Side-chain substitutions in a minibinder against a Nocardia DUF222 domain-containing protein

The target, a DUF222 domain-containing protein from Nocardia: MSDLDRIADRFAVGELFPEDLPMAAAEALTHGHDSPALVELACLHRTDTRDAPTLFRIAIAELGLVENSEAAWSAREVDVRRRRVGWAATSLLTDDGVVPEHLSRIASDLDHLALTPAVGSPELADLAADFDGLCWHLDDDSVDQASLRHDTRTKCRMLLAGPLWNRPVAATPAPTRRRWWQALRRSSSAS

The starting minibinder, 65 residues long: SLEEVVDEIMKIFSEFSSDEKAFRRLRRLLKDKADFLKKSKGTEEELIEALIKFGKEKMKKILAQ

Here is the predicted structure of the unmutated complex.
Amino acid sequence: MSDLDRIADRFAVGELFPEDLPMAAAEALTHGHDSPALVELACLHRTDTRDAPTLFRIAIAELGLVENSEAAWSAREVDVRRRRVGWAATSLLTDDGVVPEHLSRIASDLDHLALTPAVGSPELADLAADFDGLCWHLDDDSVDQASLRHDTRTKCRMLLAGPLWNRPVAATPAPTRRRWWQALRRSSSAS
Amino acid sequence: SLEEVVDEIMKIFSEFSSDEKAFRRLRRLLKDKADFLKKSKGTEEELIEALIKFGKEKMKKILAQ
Repeated sequence: MSDLDRIADRFAVGELFPEDLPMAAAEALTHGHDSPALVELACLHRTDTRDAPTLFRIAIAELGLVENSEAAWSAREVDVRRRRVGWAATSLLTDDGVVPEHLSRIASDLDHLALTPAVGSPELADLAADFDGLCWHLDDDSVDQASLRHDTRTKCRMLLAGPLWNRPVAATPAPTRRRWWQALRRSSSAS
Repeated sequence: SLEEVVDEIMKIFSEFSSDEKAFRRLRRLLKDKADFLKKSKGTEEELIEALIKFGKEKMKKILAQ
């Protein structure tokens, strides 16, 4: 996964500081990425953060990584949060104890997913609330830790069985012909 | 402070909803955002503006559900 893909992921979930974008753009240029908006972003002063997010969205679209649209960035956010939740839930199922950071990750990302129109549902919101409740129990010294671990594992299994995580691998296949990259080459050569 | 902004947003939210699950969801979202923003090199005014913008957006989405 390229450095720009990692940066785009962080941007999509709102975990990137605008003041870090000019340096990130400069680093991308040194690694061979090139676009007019990327150059403009790299030239912004460190204190000139107002335009940085807009330039970043334009640059990423020019580089063909994410379209400059609300729908495209929302889809990227969903994908990032879905993957992080799946990883954290799987980790909780394989760990000896309840790792607070994994539980907090799930609760937070589920809250965001539940508010995303494309994937949100009452069921997802209820799951987010359940994991929030588990986080509160983790801070409660009176709660039996074996029971907390059992409840956490039960909820993680329920989560991973749900539609966002337990989907057929080929549930949404694009035409899988070996020609998709050949079509891209034709588009690139047309200009 | 960012904590004071979170408290103020939650007070406003309570005027529009008595849903305790929604209250906890909004507070978690705001606290997480505030904690993230504390790591920024931005001015306090910039951080407060960002938190208020985030909070208004999330509050609208929660109330629309």

The site on the target comprised a helical surface and a neighboring loop. The helices displayed the acidic D111, D126 and D132 alongside S108, H112 and L115, while the loop presented E15, L16 and F17, just ahead of E19. The binder laid its second helix across this site, with further contacts from the following loop, the third helix and the C-terminus. All structures and outcomes were computed by a predictive model, and none was measured in a laboratory. Each variant was made from the current lead, the best binder so far, and compared with it.

1. F16L, in the binder's first helix, left predicted binding unchanged. Neither the phenylalanine nor the leucine made a lasting contact with the target, so exchanging one hydrophobic side chain for another here probably had little bearing on recognition. The starting design remained the current lead.

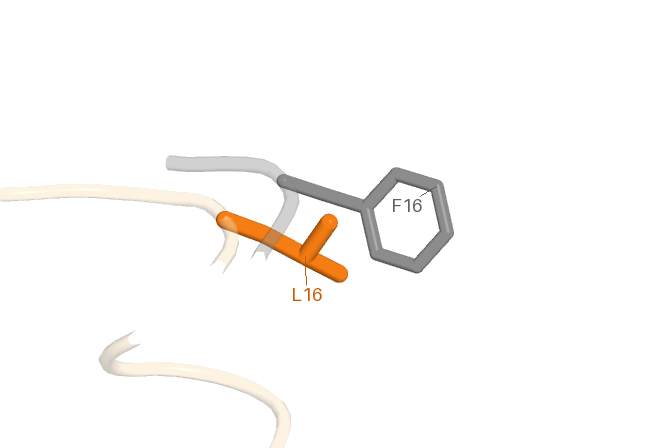
Binder substitution F16L, with the old side chain gray and the new one orange; target residues, blue in the close-ups, are here too distant to be drawn. Here and below, any dashes link polar atoms that lie close in one sampled model; a bond that most other predictions lack is treated as absent in the text.

2. D32E, in the second helix, was predicted to bind more tightly. Both acids formed a hydrogen bond to target S108, and binder R25 gained one to the backbone of target A125. Glutamate carries the same charge as aspartate on a chain one methylene longer, which may have let it reach the serine with the helix better seated. D32E was carried forward into the current lead.

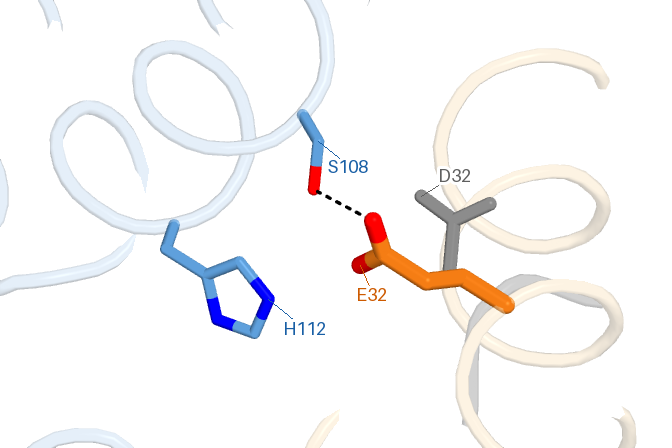
Binder substitution D32E beside target S108 and H112.

3. G42R, in the loop after the second helix, had a neutral predicted effect. Glycine had only grazed target E19, whereas arginine formed a salt bridge with it and lay against target P18 and T49. Elsewhere, binder R25 lost its hydrogen bond to target A125. The new contacts, though chemically well matched, brought no net benefit, and glycine was retained.

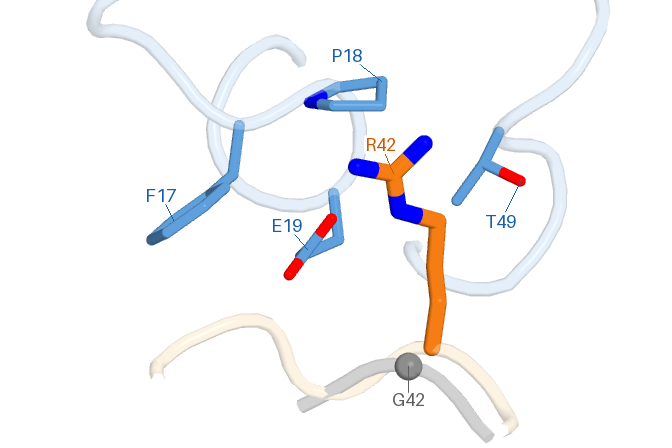
Binder substitution G42R with target F17, P18, E19 and T49.

4. F54M, in the third helix, reduced predicted binding. The phenylalanine ring had rested against target H112, which methionine scarcely reached. Binder K58 gained contact with target L115, while binder R25 lost its bond to target A125. A flat, rigid ring probably covered the histidine better than a flexible thioether could, and the current lead kept F54.

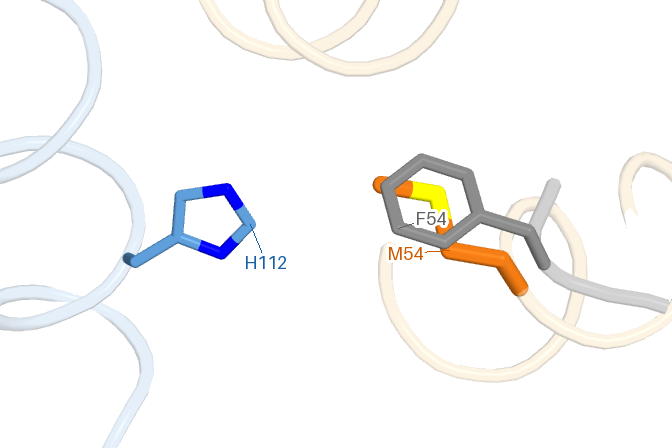
Binder substitution F54M next to target H112.

5. With K58M, also in the third helix, predicted binding stayed about the same. Lysine had made glancing contact with target H112 and L115, and methionine merely brushed L115. The position seemed too peripheral for a hydrophobic side chain to bury much surface, and the substitution was not adopted.

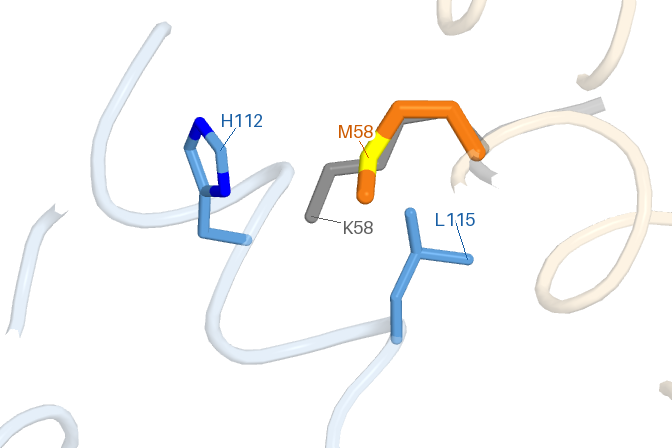
Binder substitution K58M near target H112 and L115.

6. S40F, in the loop after the second helix, caused a large predicted loss. Serine had fitted against target F17 while hydrogen-bonding to target E19; with phenylalanine, the model could no longer place the binder reliably. The ring had no hydroxyl to offer the carboxylate and may also have been too bulky for the space. Serine was kept.

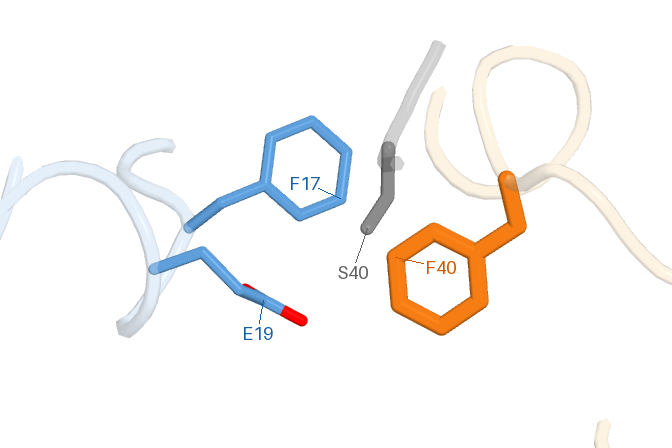
Binder substitution S40F with target F17 and E19.

7. L29R, in the second helix, made the design far less likely to bind, by the model. Leucine had lain against target D111 and H112, and the variant had no dependable bound arrangement. Although arginine can pair with aspartate, this position probably called for compact nonpolar packing, and another positive charge near binder R25 and R28 may have been unfavorable. The variant was discarded.

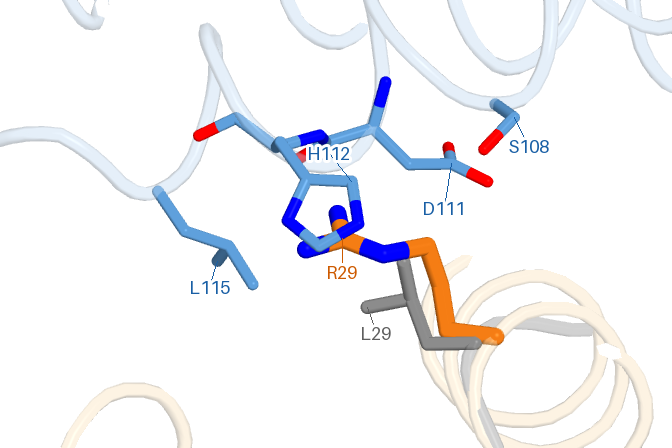
Binder substitution L29R, laid onto the earlier design's pose, with target S108, D111, H112 and L115.

8. R24Y, in the second helix, produced no appreciable change in predicted binding. Arginine had formed a salt bridge with target D132 and leaned on target W136, while tyrosine found no consistent partner. Binder E32 gained a hydrogen bond to target H112, but binder R25 lost its bond to target A125, and binder K61 its packing against target L115. The salt bridge appeared dispensable, perhaps because binder R28 also engaged D132. The current lead stood.

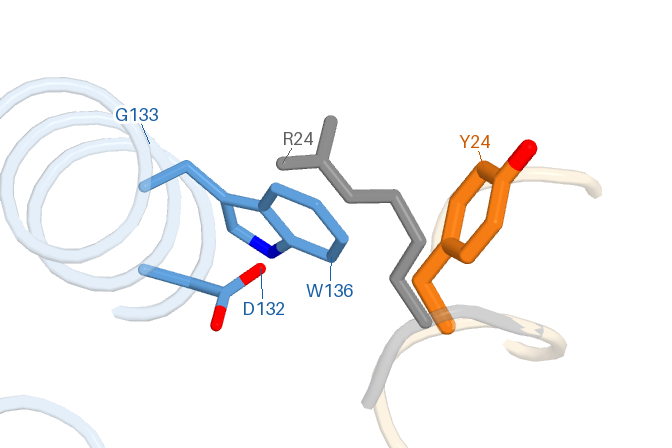
Binder substitution R24Y near target D132, G133 and W136.

9. The predicted effect of F36M, late in the second helix, was strongly negative. Phenylalanine had covered E15, L16 and F17 of the target loop, and with methionine the binder's placement became uncertain. A narrow, flexible side chain presumably could not reproduce the broad face of a ring, despite being hydrophobic. F36 stayed.

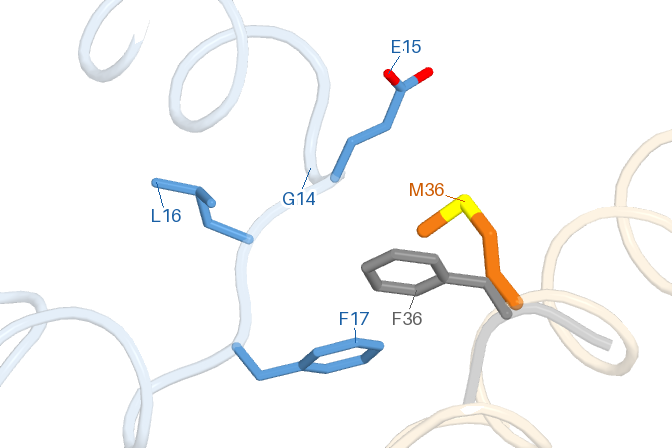
Binder substitution F36M with target G14, E15, L16 and F17.

10. R28K, in the second helix, was neutral for predicted binding. Lysine reproduced the arginine's salt bridges to target D111 and D132, as well as its packing against D132. Binder R25 gained contact with target A114, binder K61 lost contact with target L115, and the like charges of K53 on the binder and R57 on the target drew close. Positive charge seemed to matter more at position 28 than the shape of the group carrying it. Arginine was retained.

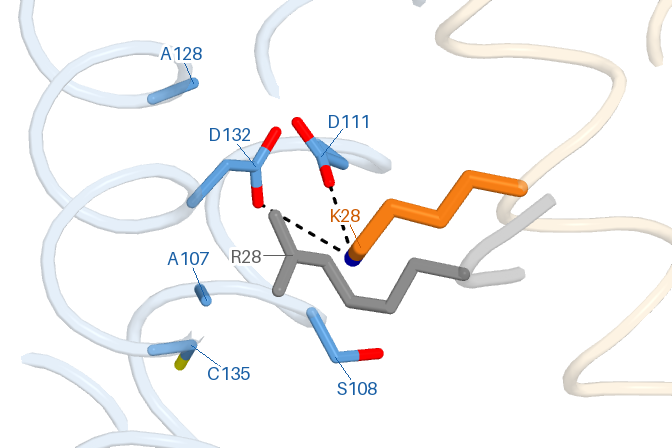
Binder substitution R28K among target A107, S108, D111, A128, D132 and C135.

11. I62S, near the end of the third helix, gave a large predicted gain. Isoleucine had pressed against target L115, which serine hardly contacted, and binder R25 now packed against target A114. The contacts did not explain the size of the gain, since the A114 contact had also appeared in the neutral R28K variant. Removing a bulky, branched side chain may have let the binder settle more comfortably. The design carrying D32E+I62S became the current lead.

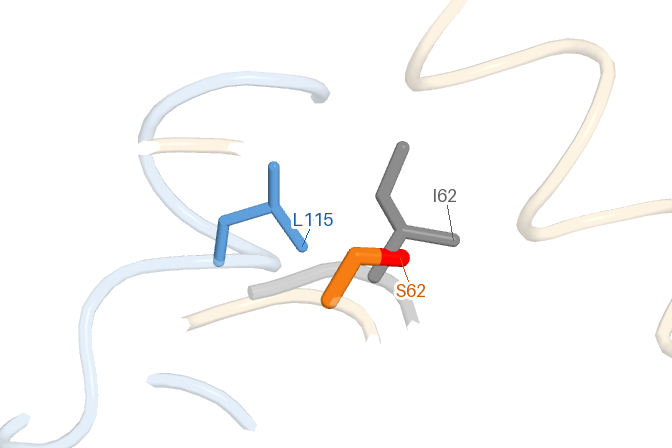
Binder substitution I62S beside target L115.

12. R25N, in the second helix, was predicted to bind far more weakly. Arginine had stretched across target D111, A114, L115 and A125, forming a salt bridge with D111 and a hydrogen bond to the A125 backbone. With asparagine, no well-defined complex emerged. A short, neutral amide probably lacked both the reach and the charge to link those partners, and the substitution was rejected.

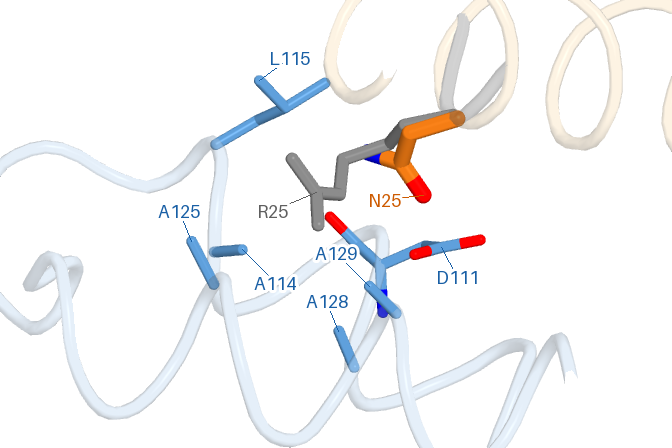
Binder substitution R25N, laid onto the earlier design's pose, with target D111, A114, L115, A125, A128 and A129.

13. Predicted binding was unchanged by K39E, a charge reversal at the end of the second helix. Glutamate lay against target F17 just as lysine had. The contact therefore seemed to rely on the methylene groups common to both side chains, with little role for the terminal charge. The current lead kept lysine.

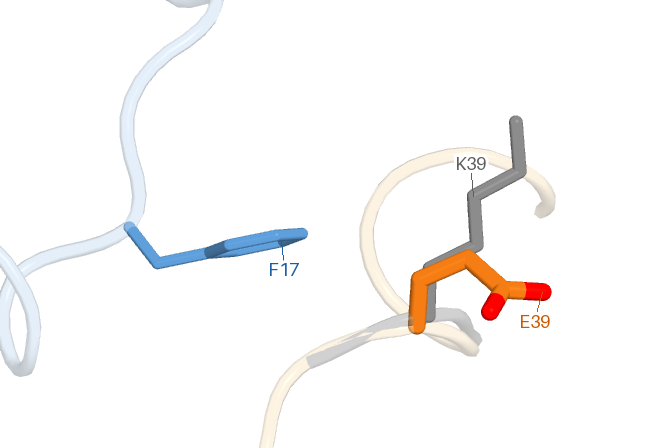
Binder substitution K39E next to target F17.

14. F36H, in the second helix, was about as likely to bind as the current lead, by the model. Histidine preserved the packing against target E15 and F17, though not against target L16. Set beside the methionine result, this suggested that a flat aromatic ring mattered more here than hydrophobicity alone. Histidine offered no advantage and was not carried forward.

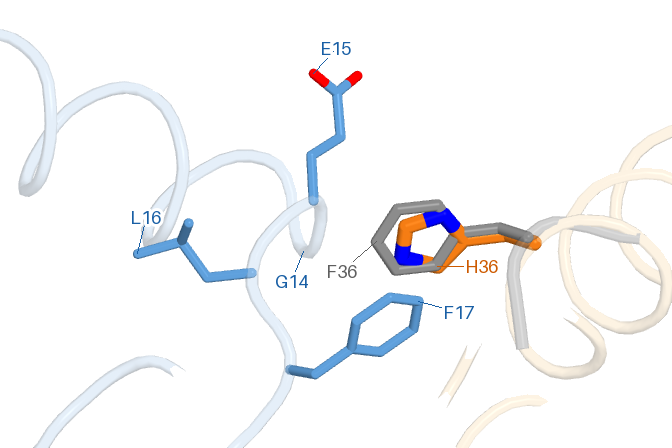
Binder substitution F36H with target G14, E15, L16 and F17.

15. F36D, at the same position, sharply reduced predicted binding. Where phenylalanine had spanned target E15, L16 and F17, aspartate left the model unsure of how the binder would sit. Like methionine it lacked a ring, and its negative charge may also have been repelled by target E15. Phenylalanine was again retained.

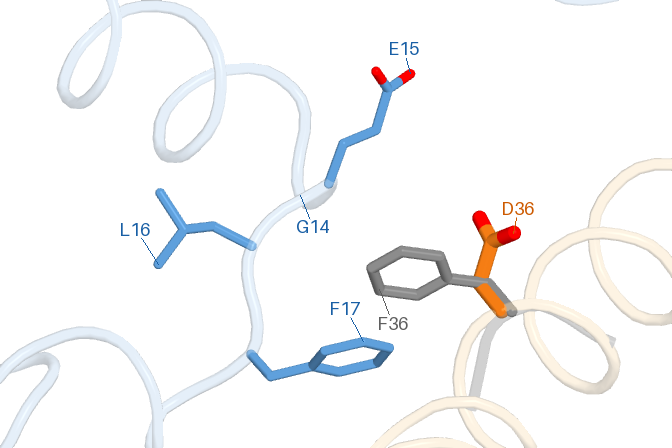
Binder substitution F36D, laid onto the earlier design's pose, with target G14, E15, L16 and F17.

16. E32D, which restored the starting residue in the second helix, brought a large predicted loss. In the current lead, glutamate hydrogen-bonded to both S108 and H112 of the target, whereas the aspartate variant could not be positioned with confidence. The shorter acid probably could not bridge those partners. The loss exceeded the earlier gain from D32E, hinting that length mattered more once I62S was present. Glutamate stayed.

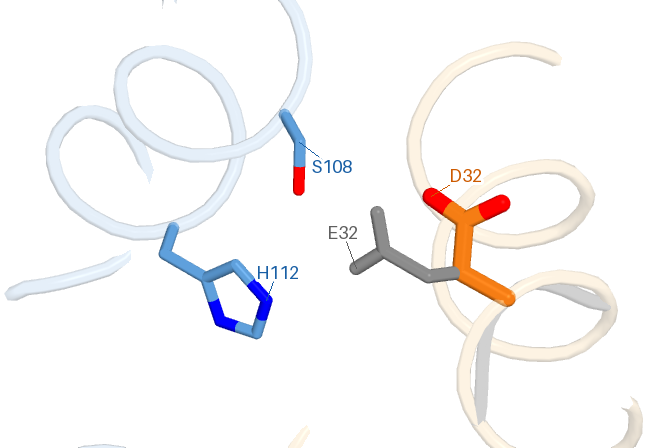
Binder substitution E32D, laid onto the earlier design's pose, with target S108 and H112.

17. S40V, in the loop after the second helix, had a strongly negative predicted effect. Valine still touched target F17 but could not make serine's hydrogen bond to target E19. Binder F36 also lost its packing against target L16, and binder F54 against target H112. Valine and phenylalanine both removed the hydroxyl and added bulk, so either change could have been responsible. The substitution was not kept.

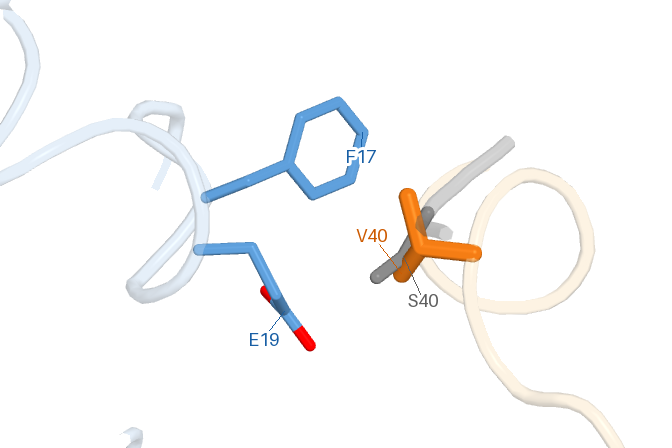
Binder substitution S40V with target F17 and E19.

The best design overall carried D32E+I62S and was predicted to bind far more tightly than the starting minibinder. Its confidently modelled interface also included a hydrogen bond from binder K33 to the backbone of target G14, and a salt bridge between binder E49 and target R50.

The final sequence: SLEEVVDEIMKIFSEFSSDEKAFRRLRRLLKEKADFLKKSKGTEEELIEALIKFGKEKMKKSLAQ

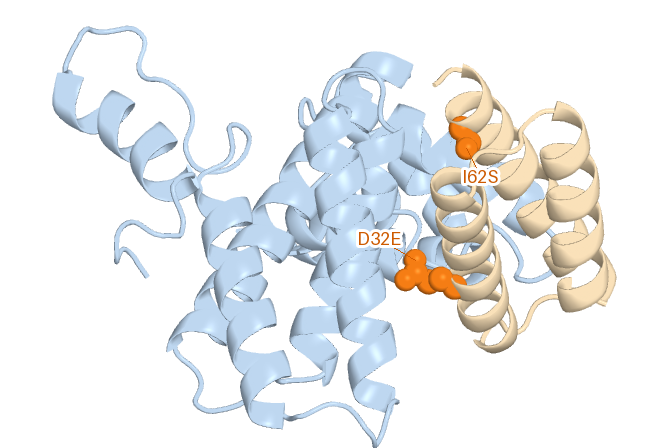
The whole final complex, with the target pale blue, the binder pale orange and the side chains changed by D32E+I62S as orange spheres.

Against the target's helical surface, the predictions favored a binder anchored by its second helix: a long, positive arginine at 25 for target D111 and the A125 backbone, a nonpolar leucine at 29, and a glutamate at 32 long enough to reach target S108 and H112. Either arginine or lysine served at 28. In the binder's third helix, they favored phenylalanine at 54 against target H112, and a small serine over isoleucine at 62, even at the cost of a hydrophobic contact.

Against the target's loop, they favored an aromatic ring at binder position 36, either phenylalanine or histidine, and a small serine at 40 able to hydrogen-bond to target E19. Binder positions 16, 24, 39, 42 and 58 each tolerated the one alternative tried. The changes to avoid, by the model, were shortening the side chain at 25 or 32, placing arginine at 29, giving up the ring at 36 or 54, and putting a larger hydrophobic residue at 40.